Client: Which surface of the target does this nanobody cover?

Consultant: It covers strands and neighboring loops of a Burkholderia tRNA_anti-like protein, where hydrophobic side chains lie among polar and charged ones. All structures and binding effects here are computed, not measured.

Client: The target sequence is: MSEPALSVTASQLFAAYEKNEVAADQQYKGKSLLVSGTVQSIDKDAFDNIVIQLRTSNEFMPVHAYLASGNEAVAASLDKGQKVKWVCEGEGRLIGSPMLRECVPNA

The starting nanobody is: QLQLVESGGGLVQAGGSLRLSCTASGSANTMGWFRQGPGKEREFVAVIYLVNGSTYYVDSVKGRFTISRDNAKNTLYLQMNSLKSEDTAVYYCAAFRVRGRDFNEYWGKGTRVTVSS

Numbering runs sequentially along each chain, without an antibody scheme. What happens with F to L at position 103 and E to Y at position 105 of the binder?

Consultant: Predicted affinity falls. Binder F103 originally rests against target Y66, E91 and R101, and E105 against target L94. The mutant cannot be placed reliably, and neither replacement can be blamed alone. The starting design remains the incumbent, our best so far.

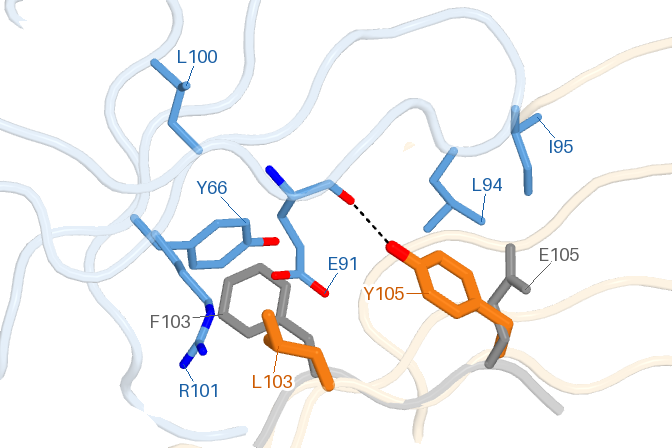
F to L at position 103 and E to Y at position 105 near target Y66, L94 and R101, with old side chains gray, new ones orange and target residues blue. Here and below, any dashes link polar atoms that lie close in one sampled model; only those that persist from model to model count as bonds in the text.

Client: What about T to V at position 30?

Consultant: It is disfavored by the calculation. Threonine only grazes target I95. Valine swaps its hydroxyl for a methyl group, but without a dependable pose the reason for the loss is unclear.

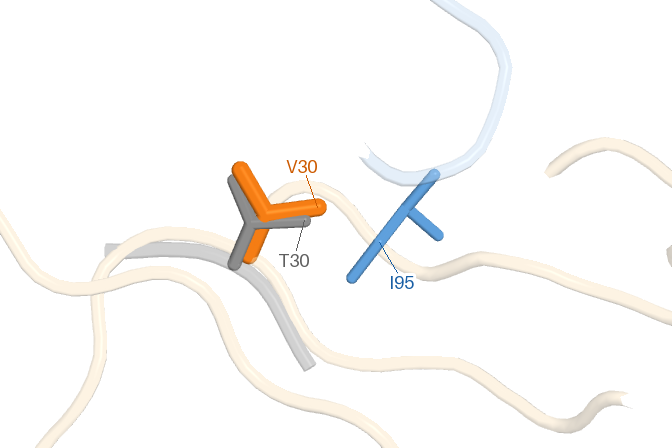
T to V at position 30, beside target I95.

Client: And G to D at position 53?

Consultant: Predicted affinity is about the same. Neither residue keeps a contact with the target, and the incumbent stays.

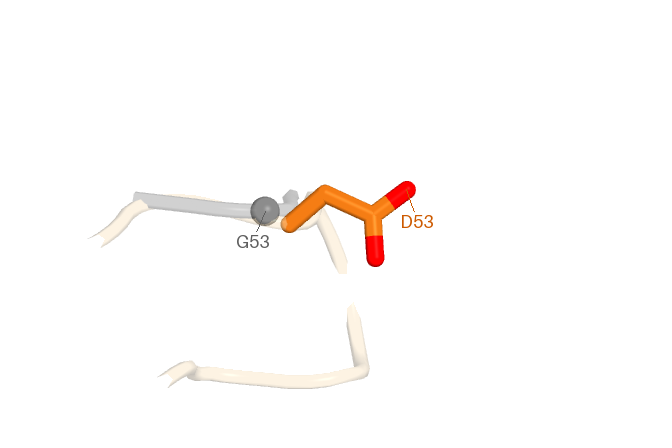
G to D at position 53, with no target residue close enough to draw.

Client: How does V to N at position 51 fare?

Consultant: This mutant is a poorer predicted binder. Valine lies against target D43 and D45. Asparagine might seem a natural partner for polar residues, but it yields no trustworthy placement.

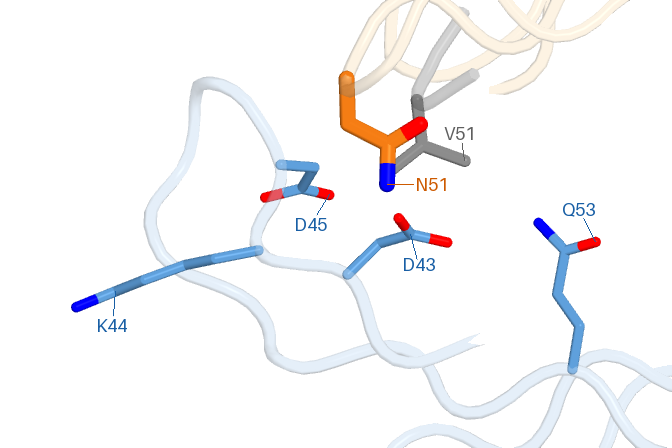
V to N at position 51, near target D43 and D45.

Client: And V to S at position 51?

Consultant: Predicted affinity decreases, again with an uncertain pose. Since both polar replacements lose, valine's nonpolar packing may matter even beside the target's aspartates. V51 stays.

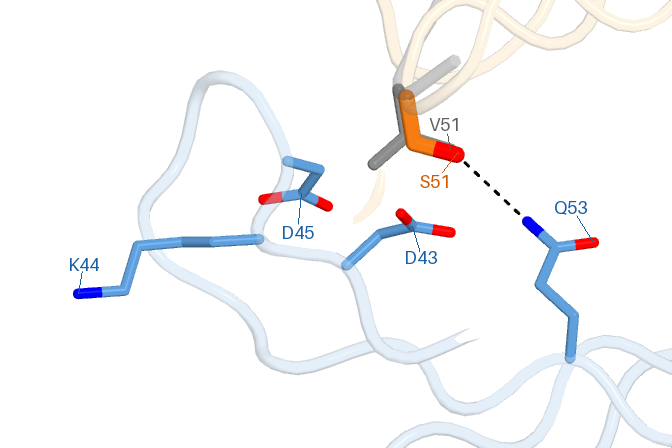
V to S at position 51, near target D43 and D45.

Client: What does F to L at position 96 do?

Consultant: Predicted affinity rises, making this the incumbent. Leucine meets the same hydrophobic target residues as phenylalanine: L94, I95 and M99. Binder F103 gains contact with target L94, and E105 now touches target I95 and hydrogen-bonds to its backbone, although binder V47 loses I95. Perhaps the smaller side chain lets its neighbors settle closer.

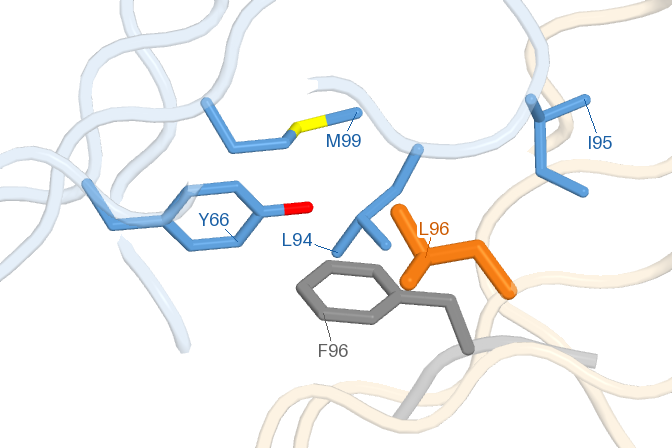
F to L at position 96, among target L94, I95 and M99.

Client: What of Y to T at position 49 with V to Y at position 98?

Consultant: Predicted affinity falls sharply. In the incumbent, Y49 touches target H64, while V98 touches target Y66 and forms a backbone hydrogen bond to target N49. A bulky tyrosine at 98 could disturb that close fit, but the mutant has no reliable pose, and the two effects cannot be separated.

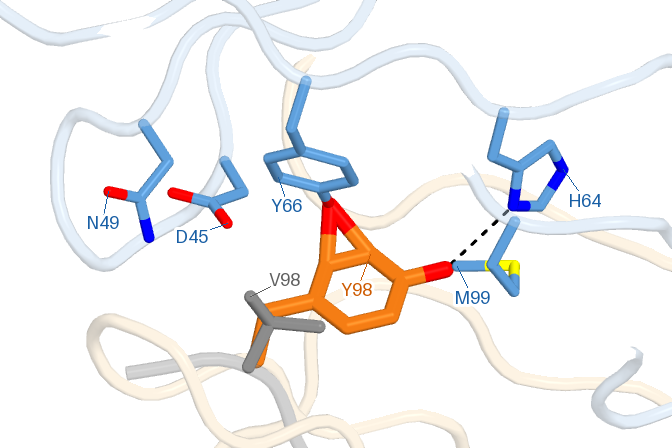
V to Y at position 98, near target N49, H64 and Y66.

Client: How about E to L at position 105?

Consultant: The calculation favors it, and L105 joins L96 in the incumbent. Leucine gives up glutamate's contact with target L94 and its hydrogen bond to I95, but still leans on I95. Binder F44 and V47 now meet I95 too, and F44 reaches target G96, while F103 loses target M99. A more hydrophobic enclosure for I95 plausibly outweighs the lost bond.

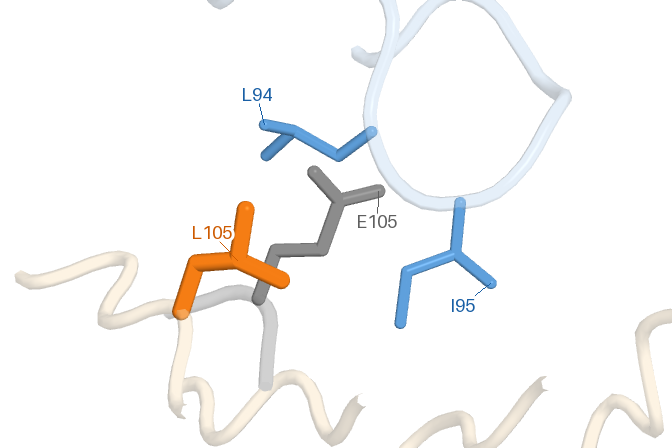
E to L at position 105, beside target L94 and I95.

Client: And Y to T at position 49 with Y to W at position 56?

Consultant: Predicted affinity hardly moves, so neither is kept. Threonine retains target H64 but loses the packing and hydrogen bond with target S97. Tryptophan covers target N58, F60 and M61 as tyrosine does, without the hydrogen bond to N58. Binder N52 gains one to target Q53, which may compensate.

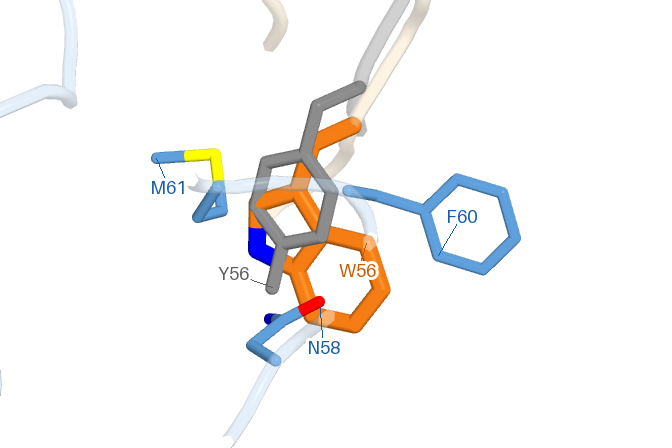
Y to W at position 56, beside target N58, F60 and M61.

Client: What comes of Y to N at position 49 with R to S at position 99?

Consultant: The pair is disfavored by the calculation. The new asparagine loses target S97 and only brushes Q53 and H64, while serine loses arginine's packing against target F47. Binder F44 also leaves target I95. Both shorter side chains seem to lack reach, though either could cause the decline.

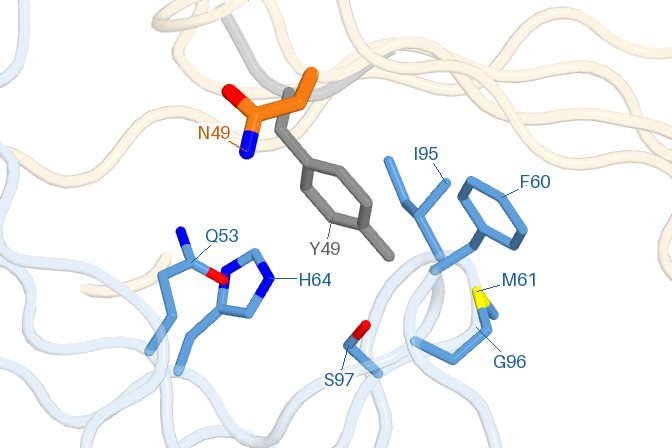
Y to N at position 49, near target Q53, H64 and S97.

Client: And L to K at position 105?

Consultant: Predicted affinity decreases. Lysine touches target L94 instead of I95. Leucine now outperforms side chains of either charge, suggesting that this spot prefers a nonpolar one.

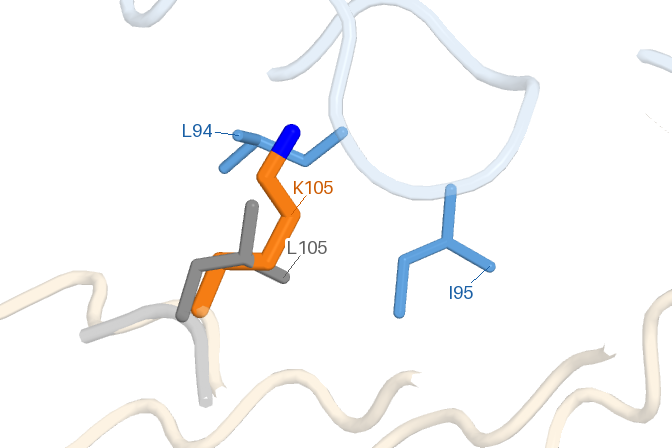
L to K at position 105, beside target L94 and I95.

Client: What about T to I at position 30 with Y to R at position 49?

Consultant: Predicted affinity increases, and both enter the incumbent. Isoleucine sits against target I95, as threonine does by this stage. Arginine keeps the packing with target H64 and trades tyrosine's contacts with target S97 for hydrogen bonds to H64 and the backbone of target F60. Its length and multiple donors suit that bridging role, but the gain belongs to the pair.

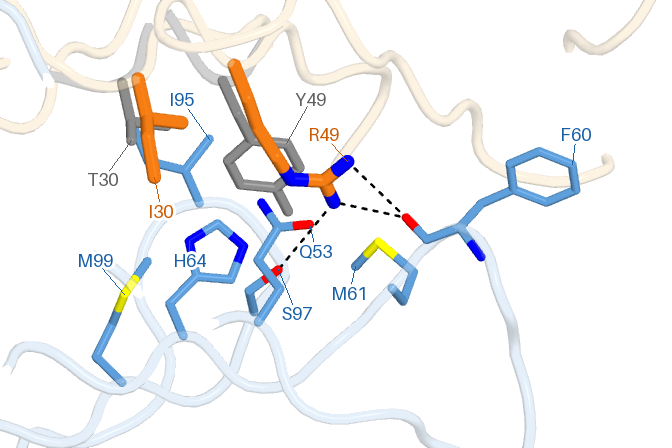
Y to R at position 49 and T to I at position 30, near target F60, H64 and I95.

Client: How does G to D at position 53 fare on this incumbent?

Consultant: Predicted affinity is again essentially unchanged. The position still makes no lasting target contact with either residue, and glycine stays.

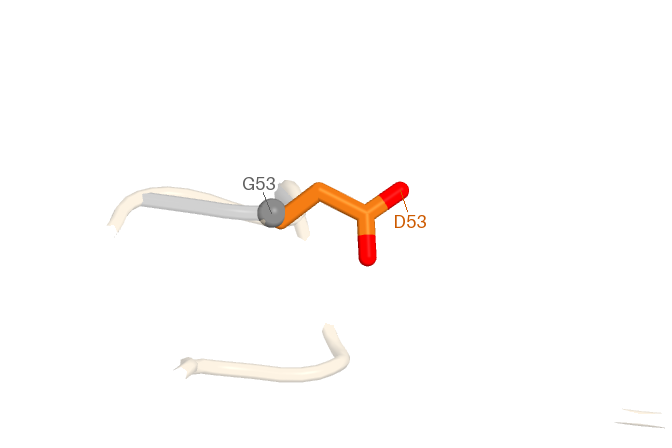
G to D at position 53, with no target residue near enough to show.

Client: And Y to I at position 56 with R to G at position 101?

Consultant: That mutant is a far poorer predicted binder. Isoleucine keeps target F60 and M61 but cannot form tyrosine's hydrogen bond to N58. Glycine preserves the backbone hydrogen bond to the target's own R101, yet loses the salt bridge and packing with target E102. Binder F44 and A94 also lose target I95, and F44 loses G96. Any of these losses may contribute.

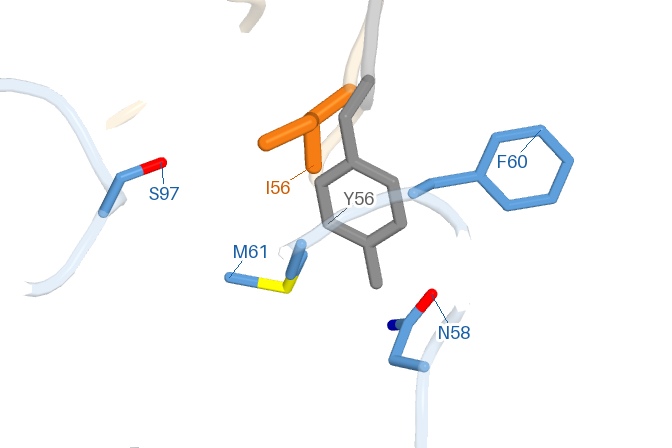
Y to I at position 56, beside target N58, F60 and M61.

Client: What does R to S at position 49 do?

Consultant: Predicted affinity falls. Serine has no persistent target contact, so arginine's bonds to target F60 and H64 disappear. This single replacement supports a contribution from arginine, probably through its reach.

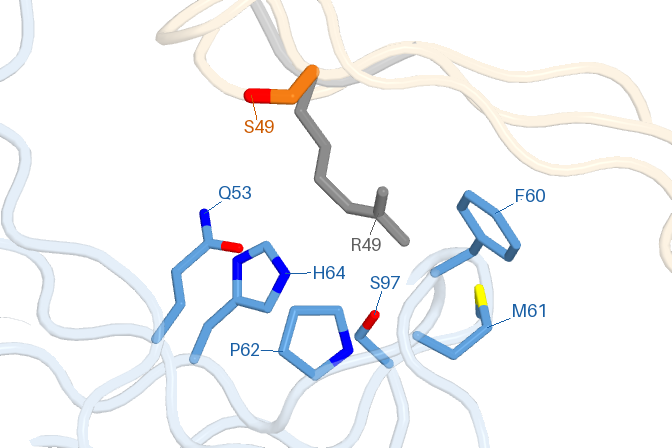
R to S at position 49, near target F60 and H64.

Client: How about L to V at position 96?

Consultant: The calculation disfavors it. Valine keeps target L94 but touches I95 in place of M99, while binder I30 picks up target H64 and M99. With phenylalanine also behind leucine, the site appears to prefer an intermediate size or leucine's particular shape.

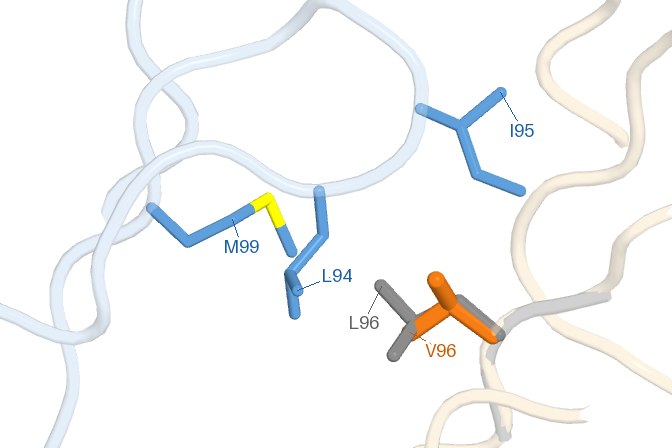
L to V at position 96, among target L94, I95 and M99.

Client: And R to Y at position 49 with L to D at position 96?

Consultant: Predicted affinity decreases steeply, and no credible placement emerges. The mutant removes the arginine bridging target F60 and H64 and puts a charge where leucine meets target L94 and M99. Tyrosine is tolerated in earlier incumbents, so burying aspartate is the likelier problem, though that is not isolated.

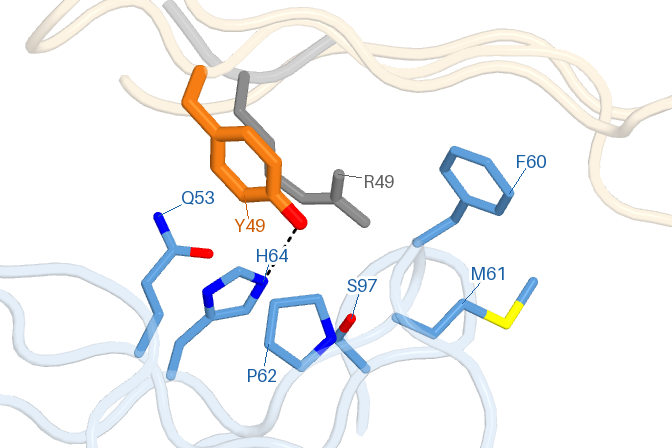
R to Y at position 49, near target F60, H64 and S97.

Client: What about G to N at position 100 with D to R at position 102?

Consultant: Predicted affinity holds about level, and the incumbent stands. Glycine only skims target N49, asparagine keeps no contact, and position 102 engages the target with neither charge.

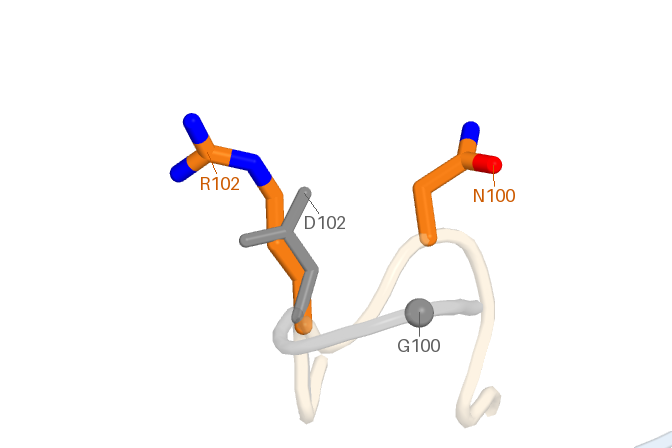
G to N at position 100 and D to R at position 102, with no target residue close enough to draw.

Client: Which design comes out best overall?

Consultant: It carries T to I at position 30, Y to R at position 49, F to L at position 96 and E to L at position 105. It is a far better predicted binder than the start, with moderate confidence in its modelled interface.

Its sequence is: QLQLVESGGGLVQAGGSLRLSCTASGSANIMGWFRQGPGKEREFVAVIRLVNGSTYYVDSVKGRFTISRDNAKNTLYLQMNSLKSEDTAVYYCAALRVRGRDFNLYWGKGTRVTVSS

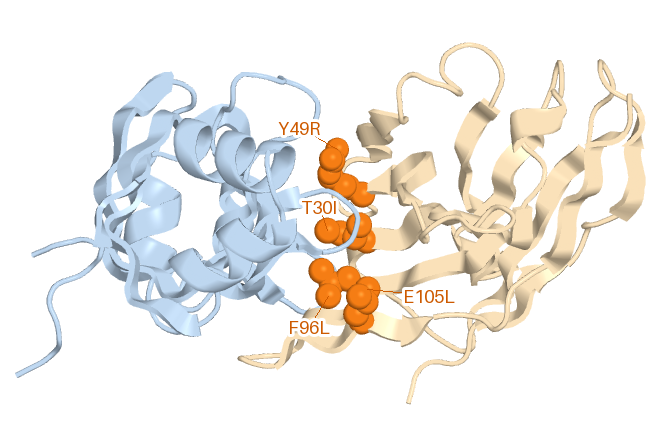
The whole final complex, with the target pale blue, the binder pale orange and side chains that differ from the start as orange spheres.

Client: So what does this target want from a binder?

Consultant: The predictions favor nonpolar cover for target L94, I95 and M99. Leucine suits binder positions 96 and 105, with binder I30, F34, F44, V47 and A94 also gathered around I95. At binder position 49, they favor a long hydrogen-bond donor, arginine, reaching target H64 and the F60 backbone. At 51, they prefer valine against target D43 and D45.

The favored design also keeps aromatic Y56 against target N58, F60 and M61, compact V98 and aromatic F103 against target Y66, R99 against target F47, and binder R101 paired with target E102. Evidence for those five is less direct, since each changes only alongside another position.

The calculations argue against charge at 105 and probably 96, phenylalanine or valine at 96, small polar residues at 51, serine at 49 and, at least in the starting design, valine at 30. The replacements at 53, 100 and 102, which have little or no target contact, make little predicted difference.